# Fitting a minibinder to a bacterial hydrolase

The surface this binder covers on L-2-amino-thiazoline-4-carboxylic acid hydrolase, from Alphaproteobacteria, is a broad patch of helices and strands, with leucine, isoleucine and phenylalanine side chains lying among charged ones. The minibinder, 85 residues long, meets it with three helices and a loop. All structures and effects described here come from computation, and none has been measured experimentally.

Target sequence: MQDALADVSLKEVEVEMRRHDKEVLEFDVTRCRFAEFFRALGEPELGALLICETDFDIASASEGEVTLNRSQTIMQGAPSCTFRYKFAPRQ

Starting binder: SFFDIFEELLERVEERLKKAGKSPEVVEAVKEPLEEMYDPFAEIIKALKSDDDDEDKPESRSDLILKLFEIKKDKMTEIKEIIKE

Folding the sequences together gives this model.
Amino acid sequence: MQDALADVSLKEVEVEMRRHDKEVLEFDVTRCRFAEFFRALGEPELGALLICETDFDIASASEGEVTLNRSQTIMQGAPSCTFRYKFAPRQ
Amino acid sequence: SFFDIFEELLERVEERLKKAGKSPEVVEAVKEPLEEMYDPFAEIIKALKSDDDDEDKPESRSDLILKLFEIKKDKMTEIKEIIKE
Repeated sequence: MQDALADVSLKEVEVEMRRHDKEVLEFDVTRCRFAEFFRALGEPELGALLICETDFDIASASEGEVTLNRSQTIMQGAPSCTFRYKFAPRQ
Repeated sequence: SFFDIFEELLERVEERLKKAGKSPEVVEAVKEPLEEMYDPFAEIIKALKSDDDDEDKPESRSDLILKLFEIKKDKMTEIKEIIKE
């Protein structure tokens, strides 16, 4: 008799790491249950405000130390979120 | 400043929740986990801007960004459950 509750885990976010070093952090989000939730609610703009826009707000607050390029998001209907962080060079 | 960015975020979130028909009780409940994010985020942003590291403390800027993602993910899970009701 097996425990039917064993290890059916659902991650809120599924990530594929691309590059992770001192110069860049690059990864793709391949599933975002937050995006699924807010889109099903008919509120992708609220979801973007809460979750997706804050990524740019943080980069802006770093005053040049961190730059974010993200060409697409699942919240906006794309198949993935493409995170490409770049860190300013240090002497 | 990050304080100003965060205050604007709170105002915009409140406005959007009200437009979505959420009760004042739900609006206030969502604001609490958002407010709890401020201090950890501000600390990490300060660390991102600091070049004055102890050589035995090797938190990279990549590590700091990933730490922010985990904190945000935890708080957004709380918010999702609040809005779901």

Each mutant is made from the working design, the best binder so far, and compared with it. Substitutions always refer to the binder.

## Polar contacts and helix 1

Hypothetically, would R61V/K72L make this binder worse or better at binding the target?

Result: Far worse, by prediction. In binder helix 3, Arg61 forms a salt bridge with target Glu65 and hydrogen-bonds to the backbone of target Ala88, while Lys72 bonds to target Ile51, Thr54 and Asp55. Valine and leucine cannot supply such polar interactions. The mutant cannot be placed reliably on the target, so its contacts are unknown.

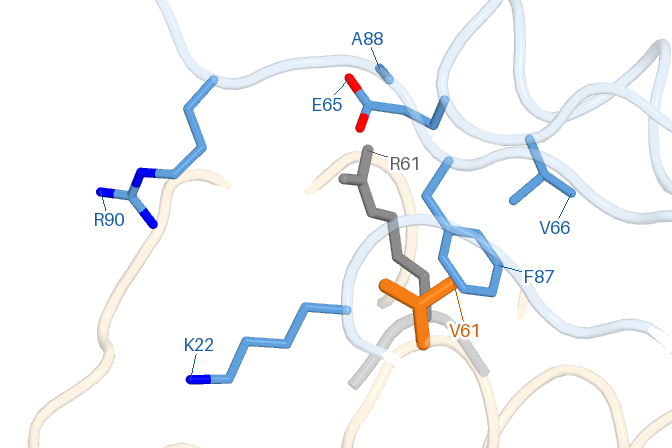
R61V is shown near target Glu65, Phe87 and Arg90, with the old side chain gray, the new one orange and target residues blue. Throughout, dashed lines are the polar contacts of just the one model drawn; the text follows the consensus of the predictions, so the two can differ.

Would you keep the R16Y/S50N mutant or drop it?

Result: Drop it; predicted binding suffers. Tyr16 in binder helix 1 gains a hydrogen bond to target Glu43 but gives up arginine's salt bridge with target Glu45. In the binder's loop, Asn50 loses the backbone hydrogen bond to target Arg90. Either loss could matter.

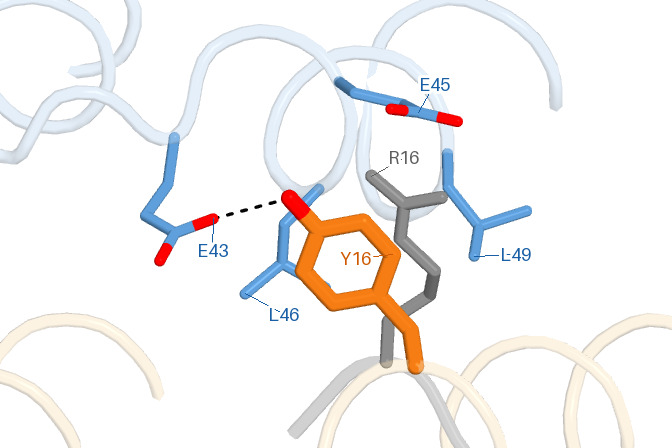
R16Y is shown beside target Glu43, Glu45 and Leu46.

Would the L9F/I83V mutant bind better or worse than the working design?

Result: Neither; it is predicted to bind about the same. Binder Phe9 rests against target Leu49 and Thr54, as leucine does. The shorter Val83 in binder helix 3 keeps target Phe37 but no longer reaches Phe38. Neither substitution is carried forward.

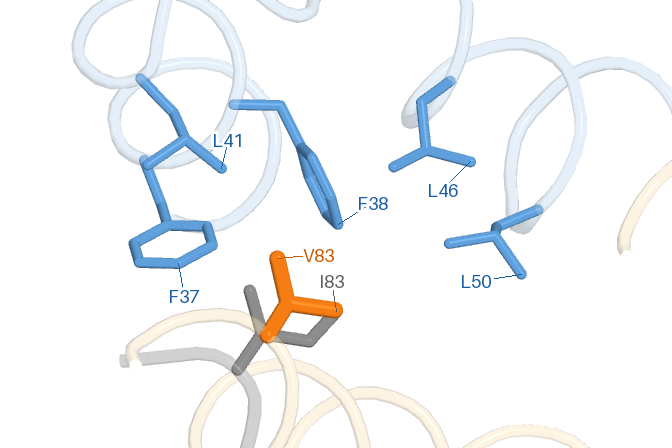
I83V is shown near target Phe37 and Phe38.

If you tried R12L/M76L, what outcome would you anticipate?

Result: A decline in predicted binding. Binder Leu12 still touches target Leu49 but cannot replace arginine's salt bridge with target Glu53. Binder Met76 nestles among target Phe34, Leu50 and Ile51, whereas the branched leucine misses Leu50. Both charge pairing and fit may contribute.

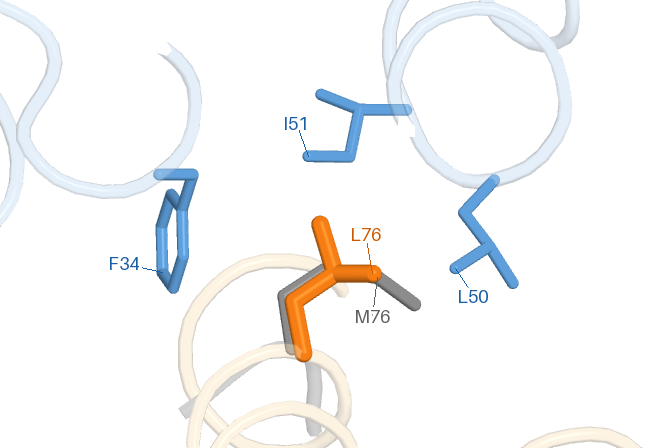
M76L is shown among target Phe34, Leu50 and Ile51.

Would R16W/R61M make this binder worse or better?

Result: Far worse in the model. Binder Arg16 and Arg61 pair with target Glu45 and Glu65 respectively, and both replacements are uncharged. No dependable bound arrangement emerges, so blaming the lost salt bridges is an inference.

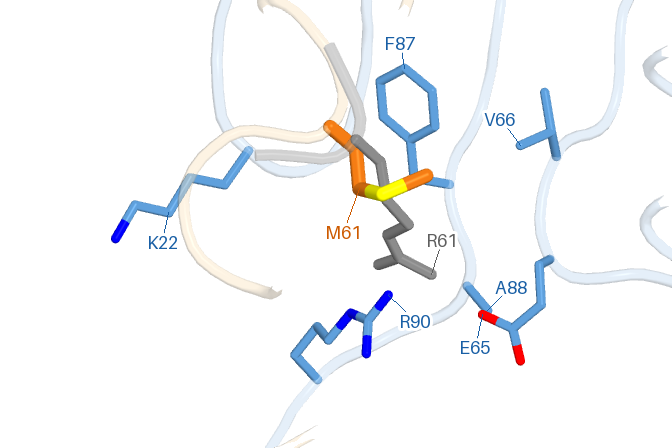
R61M is shown near target Glu65, Phe87 and Arg90.

Would you keep S50Q/K72A or drop it?

Result: Drop it; binding is expected to weaken. Binder Gln50 preserves the backbone hydrogen bond to target Arg90, but binder Ala72 loses lysine's bonds to target Ile51, Thr54 and Asp55. That points toward the missing lysine, although the salt bridge from binder Arg16 also disappears.

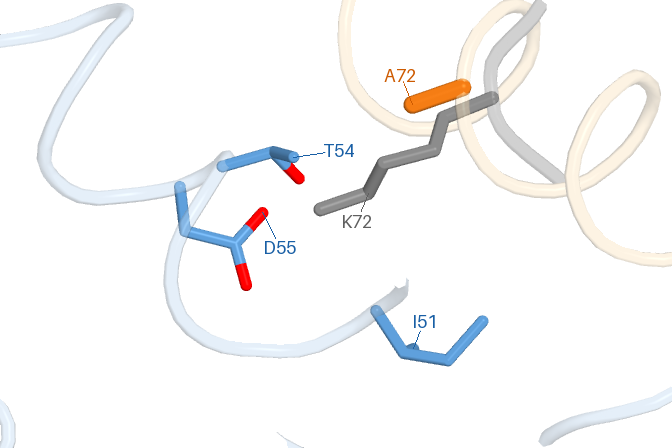
K72A is shown facing target Ile51, Thr54 and Asp55.

Would V13F/L17E bind better or worse than the working design?

Result: Much worse, as modelled. Binder Val13 lies on target Leu49 and Leu50, while the bulkier phenylalanine meets Leu46 and Leu50. Binder residue 17 only grazes target Leu46 in either form. Extra bulk and a new charge beside this leucine patch are both plausible costs.

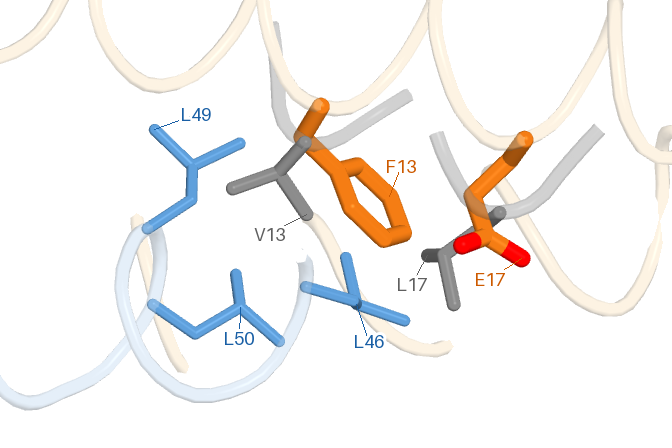
V13F/L17E is shown against target Leu46, Leu49 and Leu50.

## Helices 2 and 3

What would you anticipate from I45P/L68E?

Result: A steep decline in computed binding. Binder Ile45 covers target Ile58 and Ala61; proline keeps only Ala61 and tends to disrupt helices. Binder Glu68 still meets target Ile58, but puts a carboxylate where leucine offers a nonpolar surface. The two effects cannot be separated.

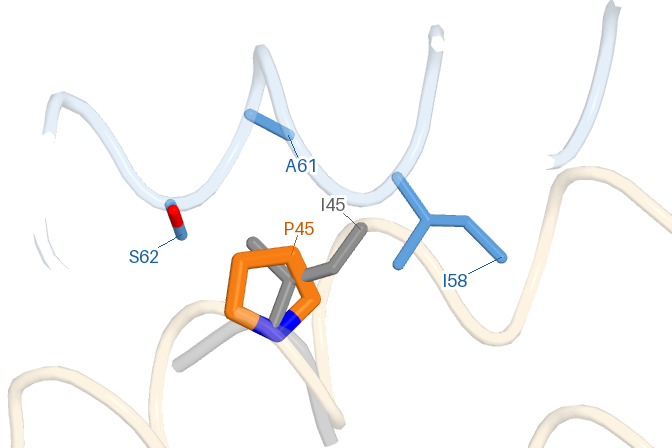
I45P is shown beside target Ile58, Ala61 and Ser62.

Hypothetically, would L48Q/K73R make binding worse or better?

Result: Far worse, by prediction. Leu48 in binder helix 2 sits against target Val66 and makes a backbone hydrogen bond to target Arg90; the polar glutamine loses both. Binder Arg73 keeps target Phe34 and adds target Val13, so the damage more likely comes from L48Q.

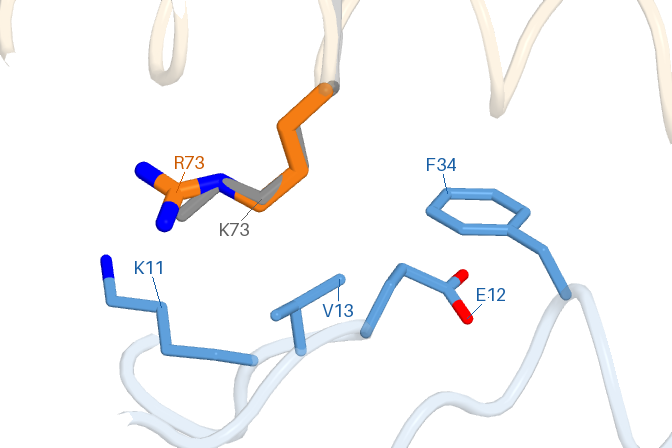
K73R is shown near target Val13 and Phe34.

## The loop and helices 1 and 3

Would you keep L9F/P58A or drop it?

Result: Keep it; predicted binding improves, and this becomes the working design. Binder Phe9 retains leucine's partners, target Leu49 and Thr54, and binder loop residue 58 has no lasting target contact before or after. The contacts do not explain the gain. Since L9F/I83V makes no difference, phenylalanine cannot take the credit alone.

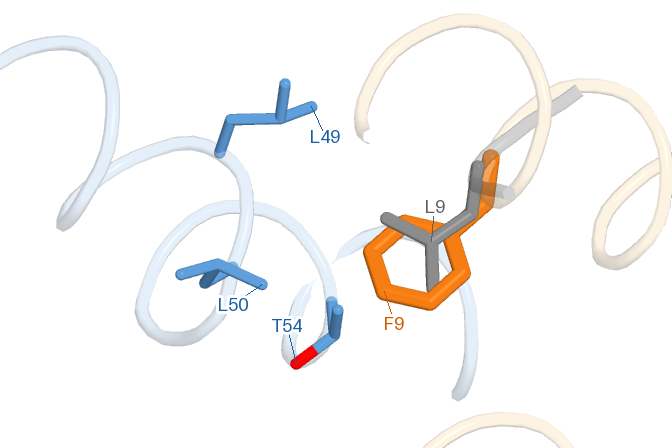
L9F is shown against target Leu49, Leu50 and Thr54.

Would R61Y/K84L bind better or worse than the new working design?

Result: Much worse, as computed. Binder Tyr61 hydrogen-bonds to target Glu65 and touches target Val66 and Phe87, but lacks arginine's salt bridge and its bond to the backbone of target Ala88. Binder Leu84 stays on target Phe37, as lysine does. A neutral hydrogen bond thus seems a poor substitute for Arg61's interactions.

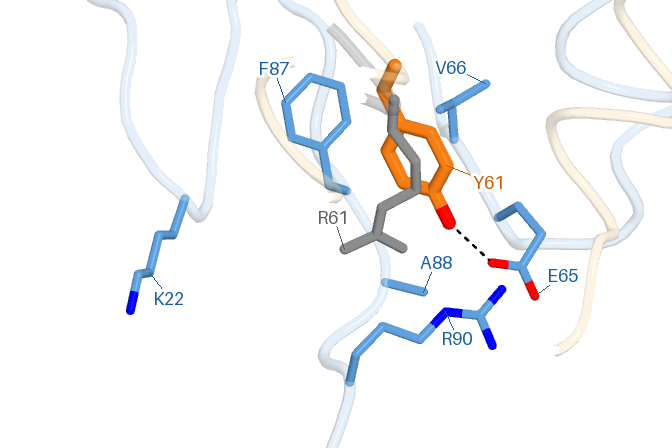
R61Y is shown near target Glu65, Val66 and Phe87.

If you tried F69M/K80Q, what would you expect?

Result: Essentially no predicted change. In binder helix 3, Met69 keeps target Phe27 and Phe83 but loses Tyr85. Binder Gln80 stays on target Phe37 without lysine's salt bridge to target Glu12. The remaining nonpolar contact may be enough, and the working design stands.

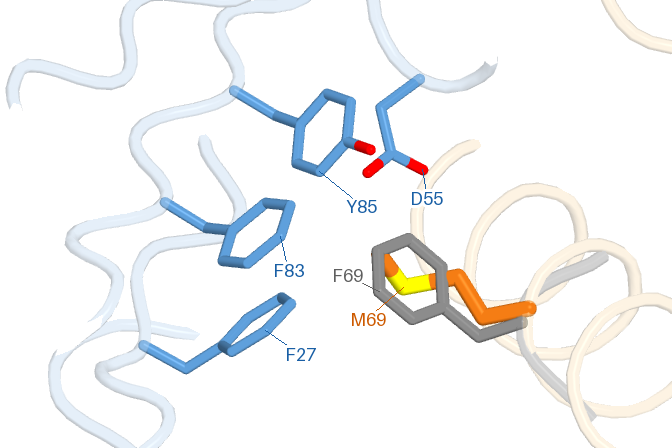
F69M is shown among target Phe27, Phe83 and Tyr85.

Would E55D/L64Y make this binder worse or better?

Result: Neither, according to the model. Binder positions 55, in the loop, and 64, in helix 3, make no persistent contact with the target in either form, which fits the outcome. The substitutions are not retained.

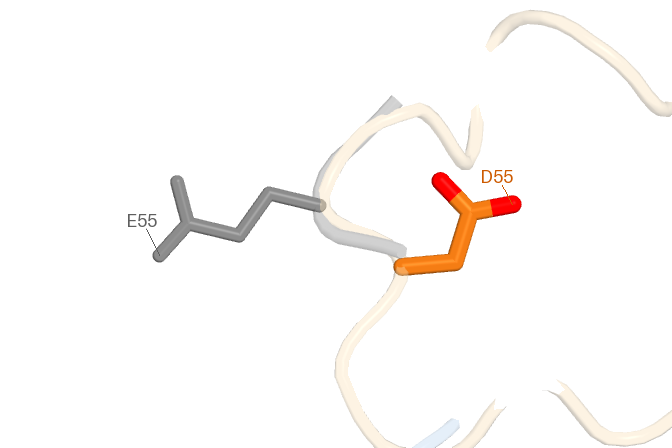
E55D is shown with no target residue near enough to draw.

## Around target Phe34 and the flanking loops

Would you keep A20I/T77L or drop it?

Result: Keep it; modelled binding improves, and both substitutions join the working design. Binder Ala20 scarcely reaches target Glu43, whereas isoleucine settles against it. Binder Thr77 only brushes target Glu12 and Phe34, whereas leucine lies against both. Larger nonpolar side chains probably fill spare room, though neither is tested alone.

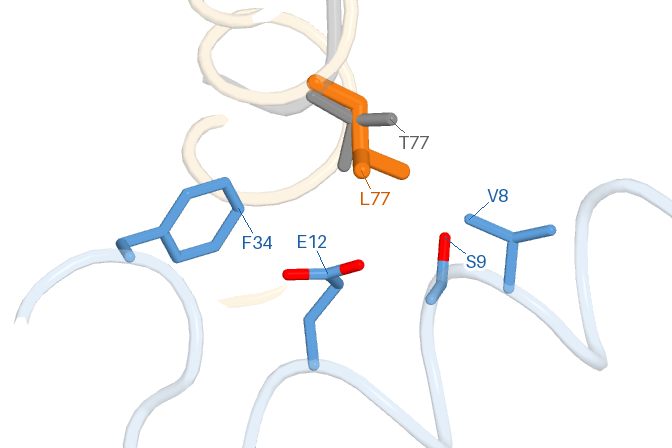
T77L is shown beside target Glu12 and Phe34.

Would L68A/K73Q bind better or worse than this working design?

Result: Neither; the prediction is about the same. Binder Ala68 nearly loses leucine's contact with target Ile58. Binder Gln73 keeps lysine's contacts with target Ser9 and Phe34 and adds hydrogen bonds to the backbone of target Lys11 and Glu12. Gain and loss may cancel, and the mutant is set aside.

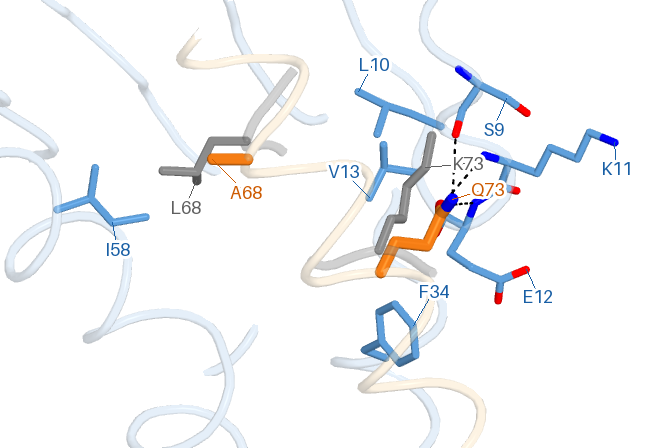
L68A/K73Q is shown with target Ser9, Lys11, Glu12, Phe34 and Ile58.

What outcome would you anticipate from L48R/L77Q?

Result: A large predicted decline. Binder Arg48 gains a salt bridge with target Glu63 and a hydrogen bond to the backbone of target Ser62, but abandons target Val66 and Arg90. Binder Gln77 keeps target Phe34 and loses Glu12. The new polar bonds apparently cannot make up for the lost leucines.

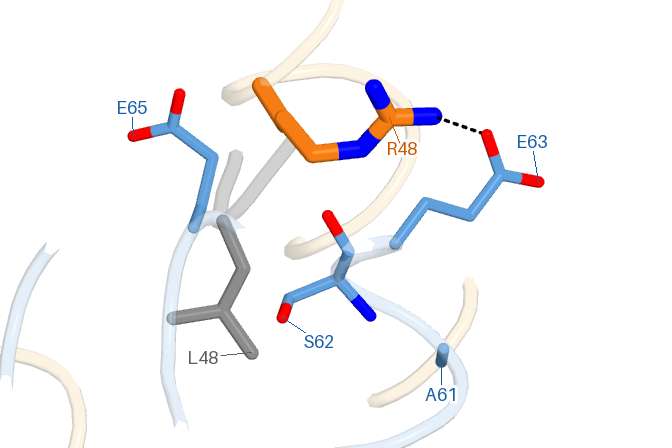
L48R is shown near target Ser62, Glu63 and Glu65, with the old binder laid onto the new pose.

## The whole interface

The best design overall carries L9F/A20I/P58A/T77L. It is predicted to bind better than the starting binder, and its interface is modelled with confidence.

Final binder: SFFDIFEEFLERVEERLKKIGKSPEVVEAVKEPLEEMYDPFAEIIKALKSDDDDEDKAESRSDLILKLFEIKKDKMLEIKEIIKE

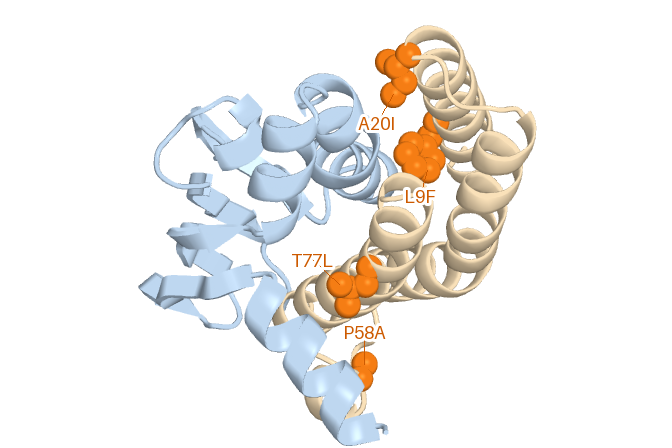
The final complex is shown with the target pale blue, the binder pale orange and the L9F/A20I/P58A/T77L side chains as orange spheres.

The predictions favor a broad nonpolar face held by well-placed positive charges, although paired substitutions make each residue's role an inference. The strongest cases are binder Arg61, facing target Glu65, and binder Leu48, on target Val66: every mutant replacing either fares far worse. The predictions also favor keeping binder Lys72, Arg12 and Arg16 opposite target Asp55, Glu53 and Glu45.

For packing, they favor compact Val13, nonpolar Leu17 and Ile45, and flexible Met76 on the binder, along with the pairs Phe9 with Ala58 and Ile20 with Leu77. Binder positions 55, 64, 69, 80 and 83 appear more forgiving.

They disfavor trading the key salt bridges for neutral side chains, putting a polar or charged residue at binder position 48, and combinations that bring glutamate against the target's nonpolar patches while adding bulk at binder position 13 or proline within helix 2.